# Substitutions in a minibinder against SoxS

The target was the regulatory protein SoxS from Bacillota.

Target sequence: MSIELIQKTIDYIDENIQEEITVDTLARIAGFSTYHYYRLFNSMIGLPVMEYVTKRKLQFALYELSNGKRIIDIAMNYGFETHAGFTKAFKRYYGYPPNLYRIHSPDNFLYLLGDKLC

Starting binder sequence: RLLSERLAQYKAGEATITVFRDRDPEDGEIIYVVEIVVDGKQMIIEIPIREMAERMAAAFRRR

Predicted starting complex, target first:
Amino acid sequence: MSIELIQKTIDYIDENIQEEITVDTLARIAGFSTYHYYRLFNSMIGLPVMEYVTKRKLQFALYELSNGKRIIDIAMNYGFETHAGFTKAFKRYYGYPPNLYRIHSPDNFLYLLGDKLC
Amino acid sequence: RLLSERLAQYKAGEATITVFRDRDPEDGEIIYVVEIVVDGKQMIIEIPIREMAERMAAAFRRR
């Protein structure tokens, strides 16, 4: 039961990755208080939920880079307010700035990388 | 001599992650490739430095 509810919020994250995502919205979808949802998500996934959301955005960004999108446009589409903010987050997660990678990705590949609890 | 050399292979859930050393088809220089395969589909990431390829592969290994 709890696993299915957390999985529902993971699916929501992927379906709404370019929109604003808040803990309050995810908790409401799961049917928990914000505090309880935050702790449950962390215990099941091993990562705080908003860090998970950032990780997923950076994974989707790989597809955008493979299509030649400008970094400023990717930053805006995923809620990073600046080119520098996106570059810092990308470097923290992948180790190097995004312009150093040459990426080839099929459509919808990134949905296959999402966590699956069920 | 254009044979790629597999340097490492990992599994992370349903994903298979493979790191190769190869030659860039555009300029012939040494390049490193991270291949991520899930459900018969693949993402390919080409990187000029081995340590960068290892860091990228590690990012896909993490949970």

All structures, and all gains, losses and neutral effects described here, were computed rather than measured.

## 1. E26D/M43E/M56I/A59M

The mutant E26D/M43E/M56I/A59M ranked far worse than the starting sequence, which remained the working design. No reliable complex was predicted. Binder Met43, on strand 4, had lain against target Leu62, Ile103, Ser105, Phe109 and Leu110, while helix residues Met56 and Ala59 met target Tyr94. Placing glutamate in a largely hydrophobic site was a plausible cause, although no substitution was isolated.

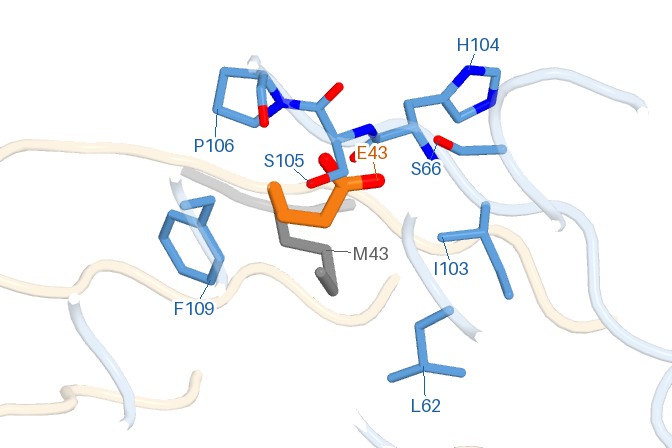
M43E overlaid on the earlier pose near target Leu62, Ile103 and Phe109, with the old side chain gray, the new one orange and target residues blue. Throughout, dashed lines are the polar contacts of just the one model drawn; the text counts only contacts that most of the models share.

## 2. E46D/M56V

E46D/M56V was expected to reduce affinity sharply and was discarded. Its binding mode was uncertain. Binder Glu46 had formed a backbone hydrogen bond and a salt bridge with target Arg102, and Met56 had contacted target Tyr94 and Tyr101. Aspartate is poorly suited to strands, and short, β-branched valine to helices, so either could have contributed.

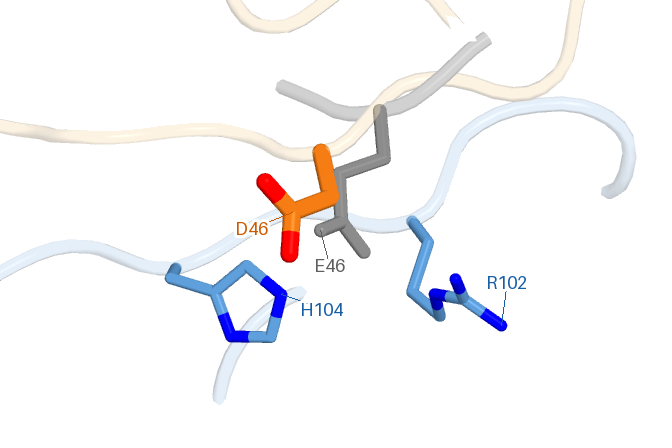
E46D overlaid on the earlier pose, with target Arg102 and His104.

## 3. I36V/K41L/I44T

I36V/K41L/I44T ranked about level with the working design and was not kept. On the binder's sheet, Val36 still met target Phe109, and Leu41 met target Phe109 and Leu112 as lysine had. Thr44 kept the backbone hydrogen bond to target His104 without isoleucine's packing, and binder Met43 lost target Leu110. The hydrophobic coverage apparently remained sufficient.

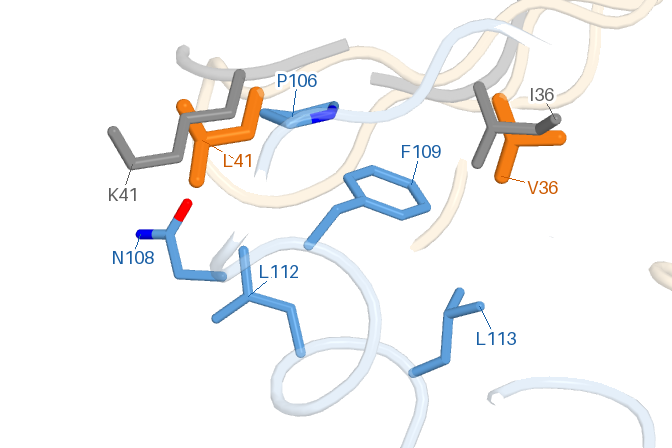
K41L and I36V, with target Phe109 and Leu112.

## 4. M56V/R63D

M56V/R63D ranked far worse, gave no dependable complex and was dropped. The binder's terminal Arg63 had only grazed target Lys55, whereas Met56 had reached target Tyr94 and Tyr101. A further loss with a β-branched residue at 56 suggested that these rings favored methionine's reach, although that position was never changed alone.

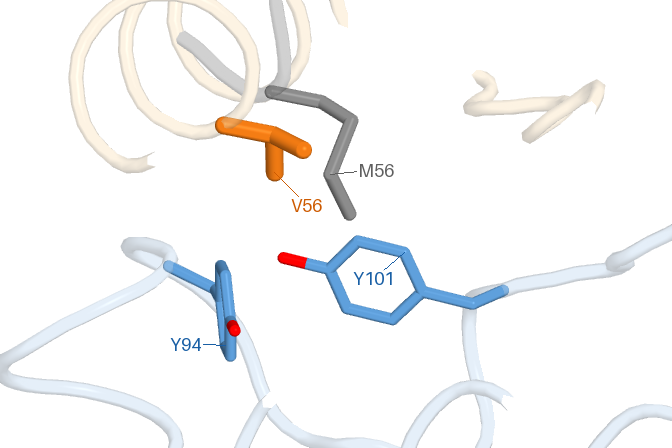
M56V, with target Tyr94 and Tyr101.

## 5. Q42A

Q42A was expected to enhance affinity and became the working design. Both glutamine and alanine at this strand 4 position made only marginal contact with target His104, Pro106 and Phe109. Binder Phe60 gained contact with target Tyr94, but the local contacts did not explain the improvement.

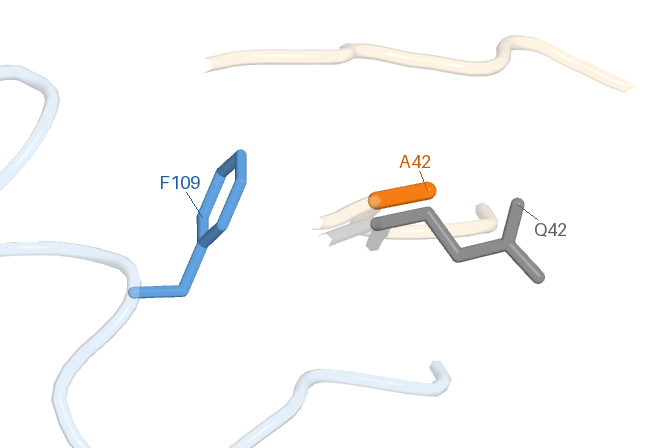
Q42A, with target Phe109.

## 6. E46K

The charge reversal E46K left the ranking essentially unchanged and was not adopted. Lys46 kept the backbone hydrogen bond and packing with target Arg102, but the salt bridge gave way to adjacent positive charges. Binder Ile44 also lost its packing against target His104. Strand pairing therefore seemed more important than charge at position 46.

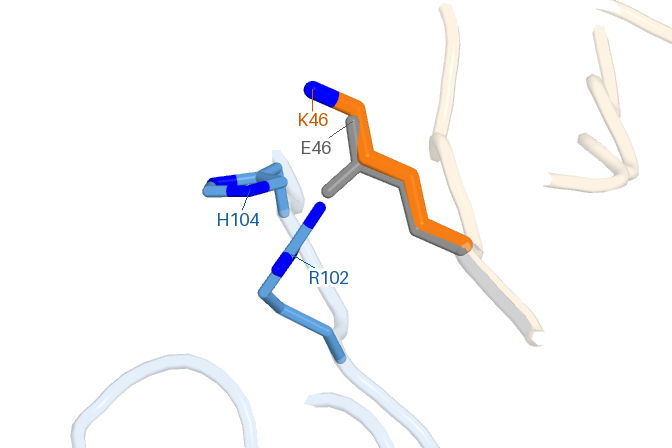
E46K, with target Arg102 and His104.

## 7. M52H/F60L

M52H/F60L ranked far below the working design and was rejected, with no reliable placement on the target. On the binder's helix, Met52 had nestled against target Tyr96, Leu100 and Tyr101, and Phe60 against target Leu62, Tyr94 and Leu113. Either histidine's polarity or leucine's smaller surface could have disrupted this hydrophobic face.

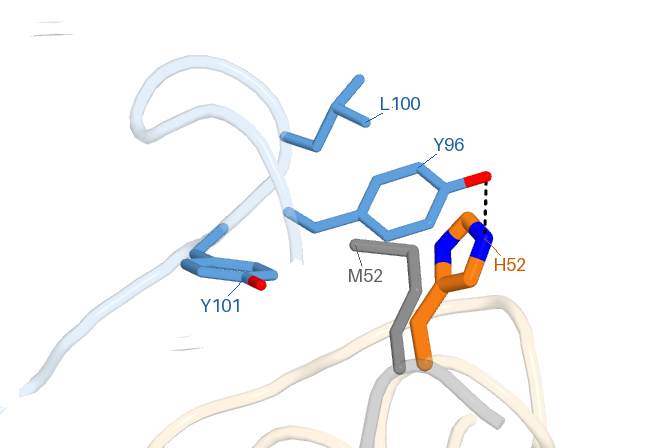
M52H, with target Tyr96, Leu100 and Tyr101.

## 8. M52E

M52E alone was expected to reduce affinity greatly and was discarded. The new contacts could not be established, but a carboxylate in methionine's place among target Tyr96, Leu100 and Tyr101 would probably shed water without gaining a compensating charge partner.

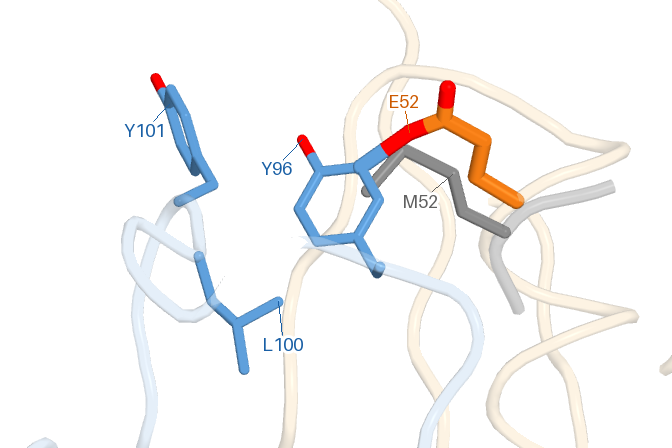
M52E, with target Tyr96, Leu100 and Tyr101.

## 9. E51D/R63P

E51D/R63P ranked better, and both substitutions were carried forward. On the binder's helix, Asp51 formed a hydrogen bond to target Tyr96, which glutamate had scarcely contacted. Pro63 traded arginine's salt bridge with target Asp115 for a backbone hydrogen bond to target Lys55, while binder Phe60 lost target Tyr94. Either new bond could have outweighed the losses.

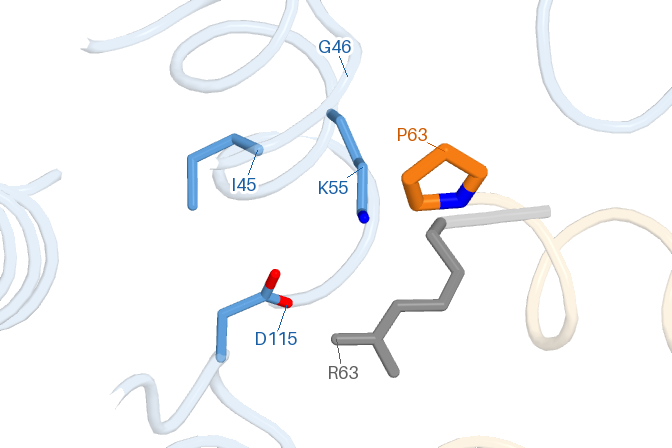
R63P, with target Lys55 and Asp115.

## 10. A59L/F60Y

A59L/F60Y ranked far worse and was set aside without a trustworthy complex. Binder Ala59 had fitted against target Tyr93 and Tyr94, with a backbone hydrogen bond to the former, and Phe60 had met target Leu62 and Leu113. Leucine may have crowded the tyrosines, or the added hydroxyl may have suited the nonpolar site poorly.

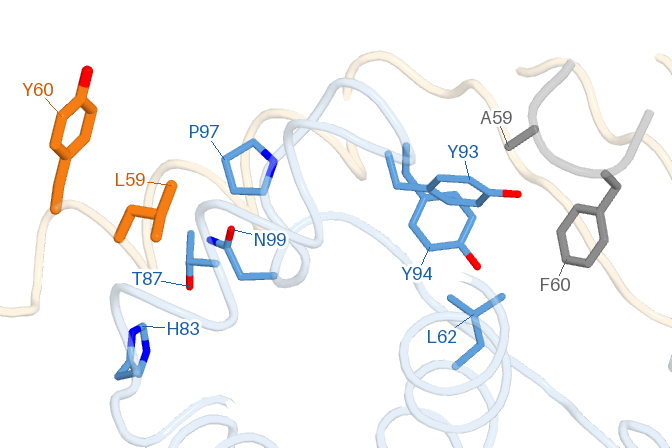
F60Y and A59L overlaid on the earlier pose, with target Leu62, Tyr93 and Tyr94.

## 11. M52F

A large reduction in affinity was expected for M52F, which was not retained. Although hydrophobic, phenylalanine yielded no credible bound structure. Together with M52E, this suggested that target Tyr96, Leu100 and Tyr101 required methionine's slim, flexible shape as well as its nonpolar character.

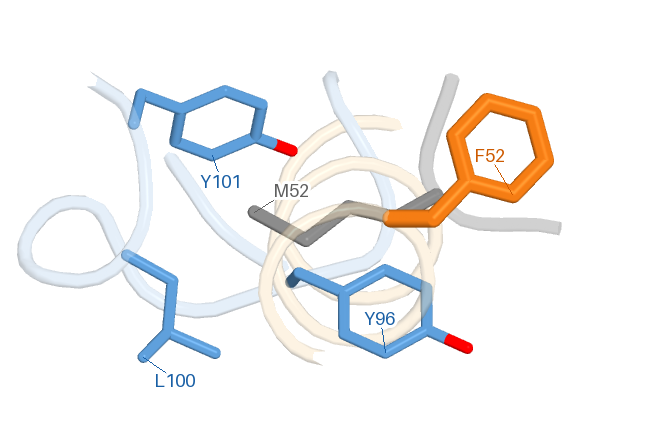
M52F overlaid on the earlier pose, with target Tyr96, Leu100 and Tyr101.

## 12. A12R/T18E/I44T

A12R/T18E/I44T ranked better and became the working design. On strand 1, where alanine had made no lasting contact, Arg12 formed a salt bridge with target Asp115, despite lying near target Lys55. Binder position 18 stayed off the interface, and Thr44 again kept only the backbone bond to target His104. Binder Pro48 gained target Leu100, while binder Glu26 lost a salt bridge to target Arg102. The new ion pair was a plausible but unisolated contributor.

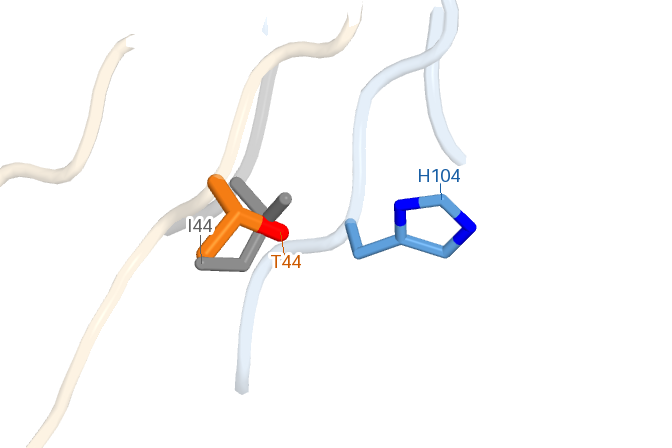
I44T, with target His104.

## 13. A15L/V38W/T44H/D51V

The mutant A15L/V38W/T44H/D51V ranked far worse, could not be placed reliably and was dropped. Binder Ala15 had only brushed target Leu113, Val38 had met target Phe109 and Leu112, and Thr44 had paired with target His104. Added bulk at these strand positions, or removal of Asp51's hydrogen bond to target Tyr96, might have been responsible.

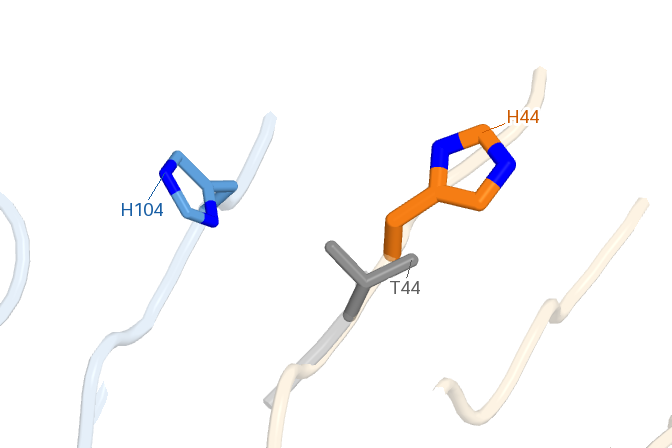
T44H overlaid on the earlier pose, with target His104.

## 14. R12A/V38A/R55H

R12A/V38A/R55H was expected to reduce affinity substantially and was rejected, its binding mode unresolved. Each substitution shortened a contacting binder side chain: Arg12 at target Asp115, Val38 at target Phe109 and Leu112, and helix residue Arg55 at target Gly95 and Tyr96. Their effects could not be separated.

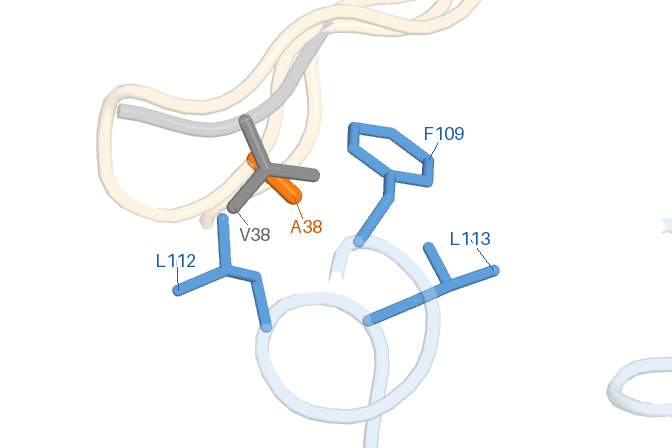
V38A overlaid on the earlier pose, with target Phe109, Leu112 and Leu113.

## 15. I31E/I45E/E46D

I31E/I45E/E46D ranked far worse and was discarded, with no convincing complex. Binder Ile31 had been peripheral to target Arg102, but Ile45 had rested against target Tyr101 and Ile103. A charge at this hydrophobic strand 4 position was a likely liability, though Asp46 may also have disturbed pairing with target Arg102.

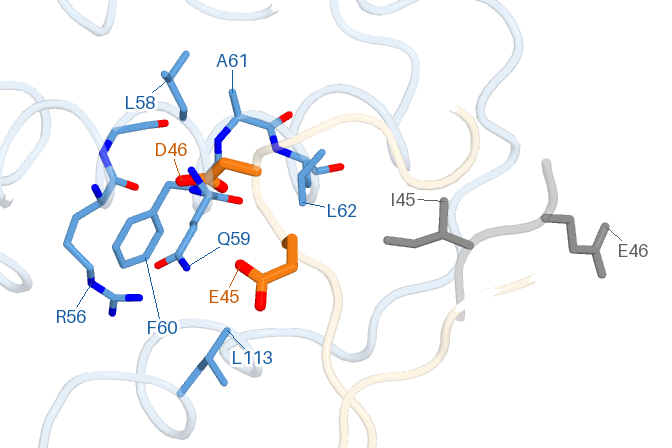
I45E and E46D overlaid on the earlier pose, with target Gln59, Leu62 and Leu113.

## 16. P48F/D51V/F60Y

Predicted affinity fell steeply with P48F/D51V/F60Y, so the working design stood. No reliable new contacts emerged. Binder loop residue Pro48 had touched target Leu100, Asp51 had bonded to target Tyr96, and Phe60 had met target Leu62 and Leu113. D51V and F60Y had each appeared in another poor mutant, which cast suspicion on both without isolating either.

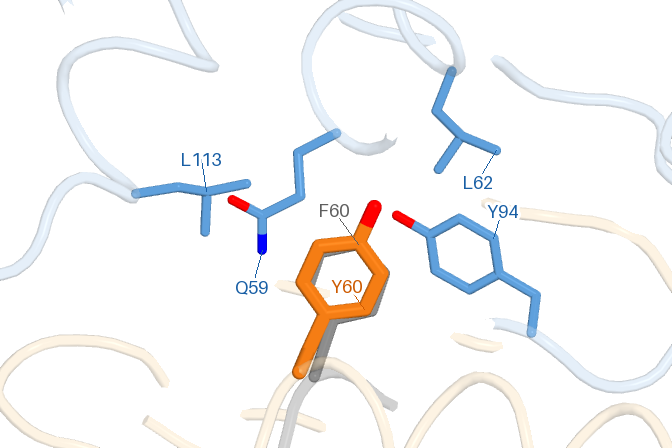
F60Y, with target Gln59, Leu62, Tyr94 and Leu113.

## 17. S4R/E29D/D39R/I47A

S4R/E29D/D39R/I47A was expected to enhance affinity and was adopted. Binder positions 4 and 29 remained without steady contacts, and loop position 39 stayed marginal to target Leu112. On strand 4, Ala47 still met target Tyr101. Binder Met52 gained a backbone hydrogen bond to that tyrosine, and Asp51 added packing against target Tyr96. The smaller residue at 47 perhaps let the helix settle closer, but it was not tested alone.

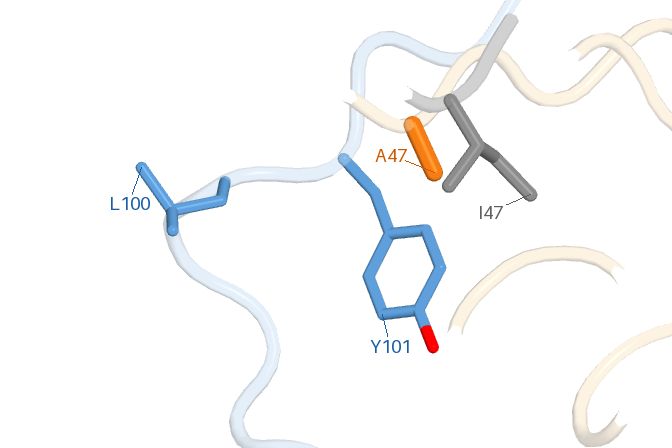
I47A, with target Leu100 and Tyr101.

## 18. I31N

I31N ranked about the same and was not kept. This strand 3 position lost its slight contact with target Arg102, and binder Asp24 and Glu46 lost their salt bridges to that residue. Binder Phe60 also lost target Gln59. As with E46K, ion pairing at target Arg102 appeared dispensable.

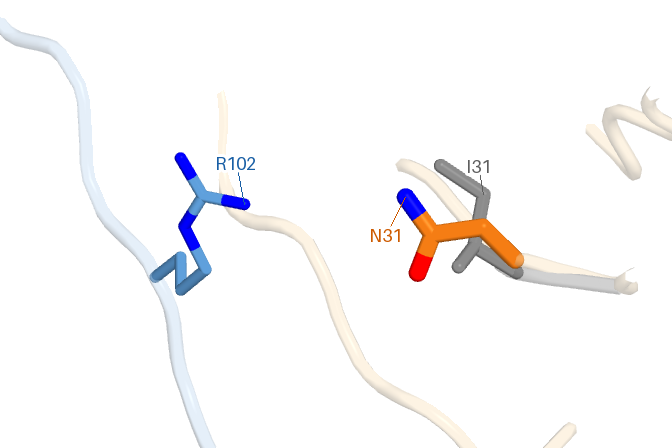
I31N, with target Arg102.

## The final design and what the target favored

The best design was mutant 17, which ranked far better than the start and carried S4R/A12R/T18E/E29D/D39R/Q42A/I44T/I47A/E51D/R63P.

Final binder sequence: RLLRERLAQYKRGEATIEVFRDRDPEDGDIIYVVEIVVRGKAMTIEAPIRDMAERMAAAFRRP

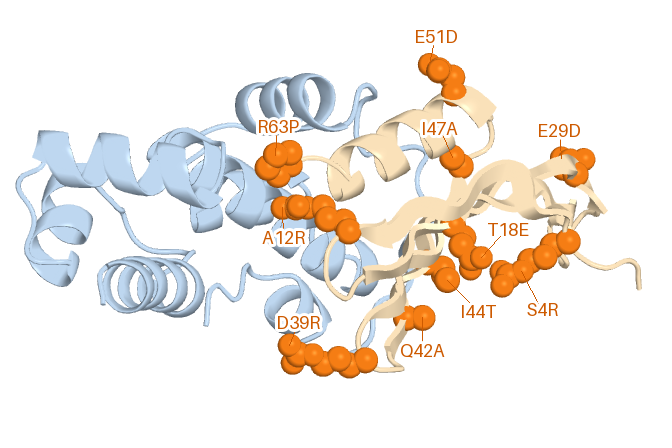
The final complex, with the target pale blue, the binder pale orange and side chains that differ from the start as orange spheres.

The predictions favored a binder strand paired through the backbone of positions 44 and 46 with target His104 and Arg102, with some freedom in those side chains. Hydrophobic Met43 and Ile45 covered the target surface around Leu62, Tyr101, Ile103 and Phe109, while binder positions 36, 38 and 41 supplied aliphatic contact around target Phe109 and Leu112.

On the binder's helix, the clearest preference was for methionine at 52, where both glutamate and phenylalanine ranked far worse. Combined substitutions less directly supported a long, flexible Met56, a small Ala59 and a nonpolar aromatic Phe60. Alanine was favored at 42, and Arg12, Ala47, Asp51 and Pro63 made target contacts in improved mutants.

The predictions argued against negative charge at binder position 52 and, more tentatively, against it at 43 and 45. Aspartate at 46, β-branching at 56, tyrosine at 60, valine at 51 and large size changes at 38 were also suspect, each having appeared only in poorly ranked combinations.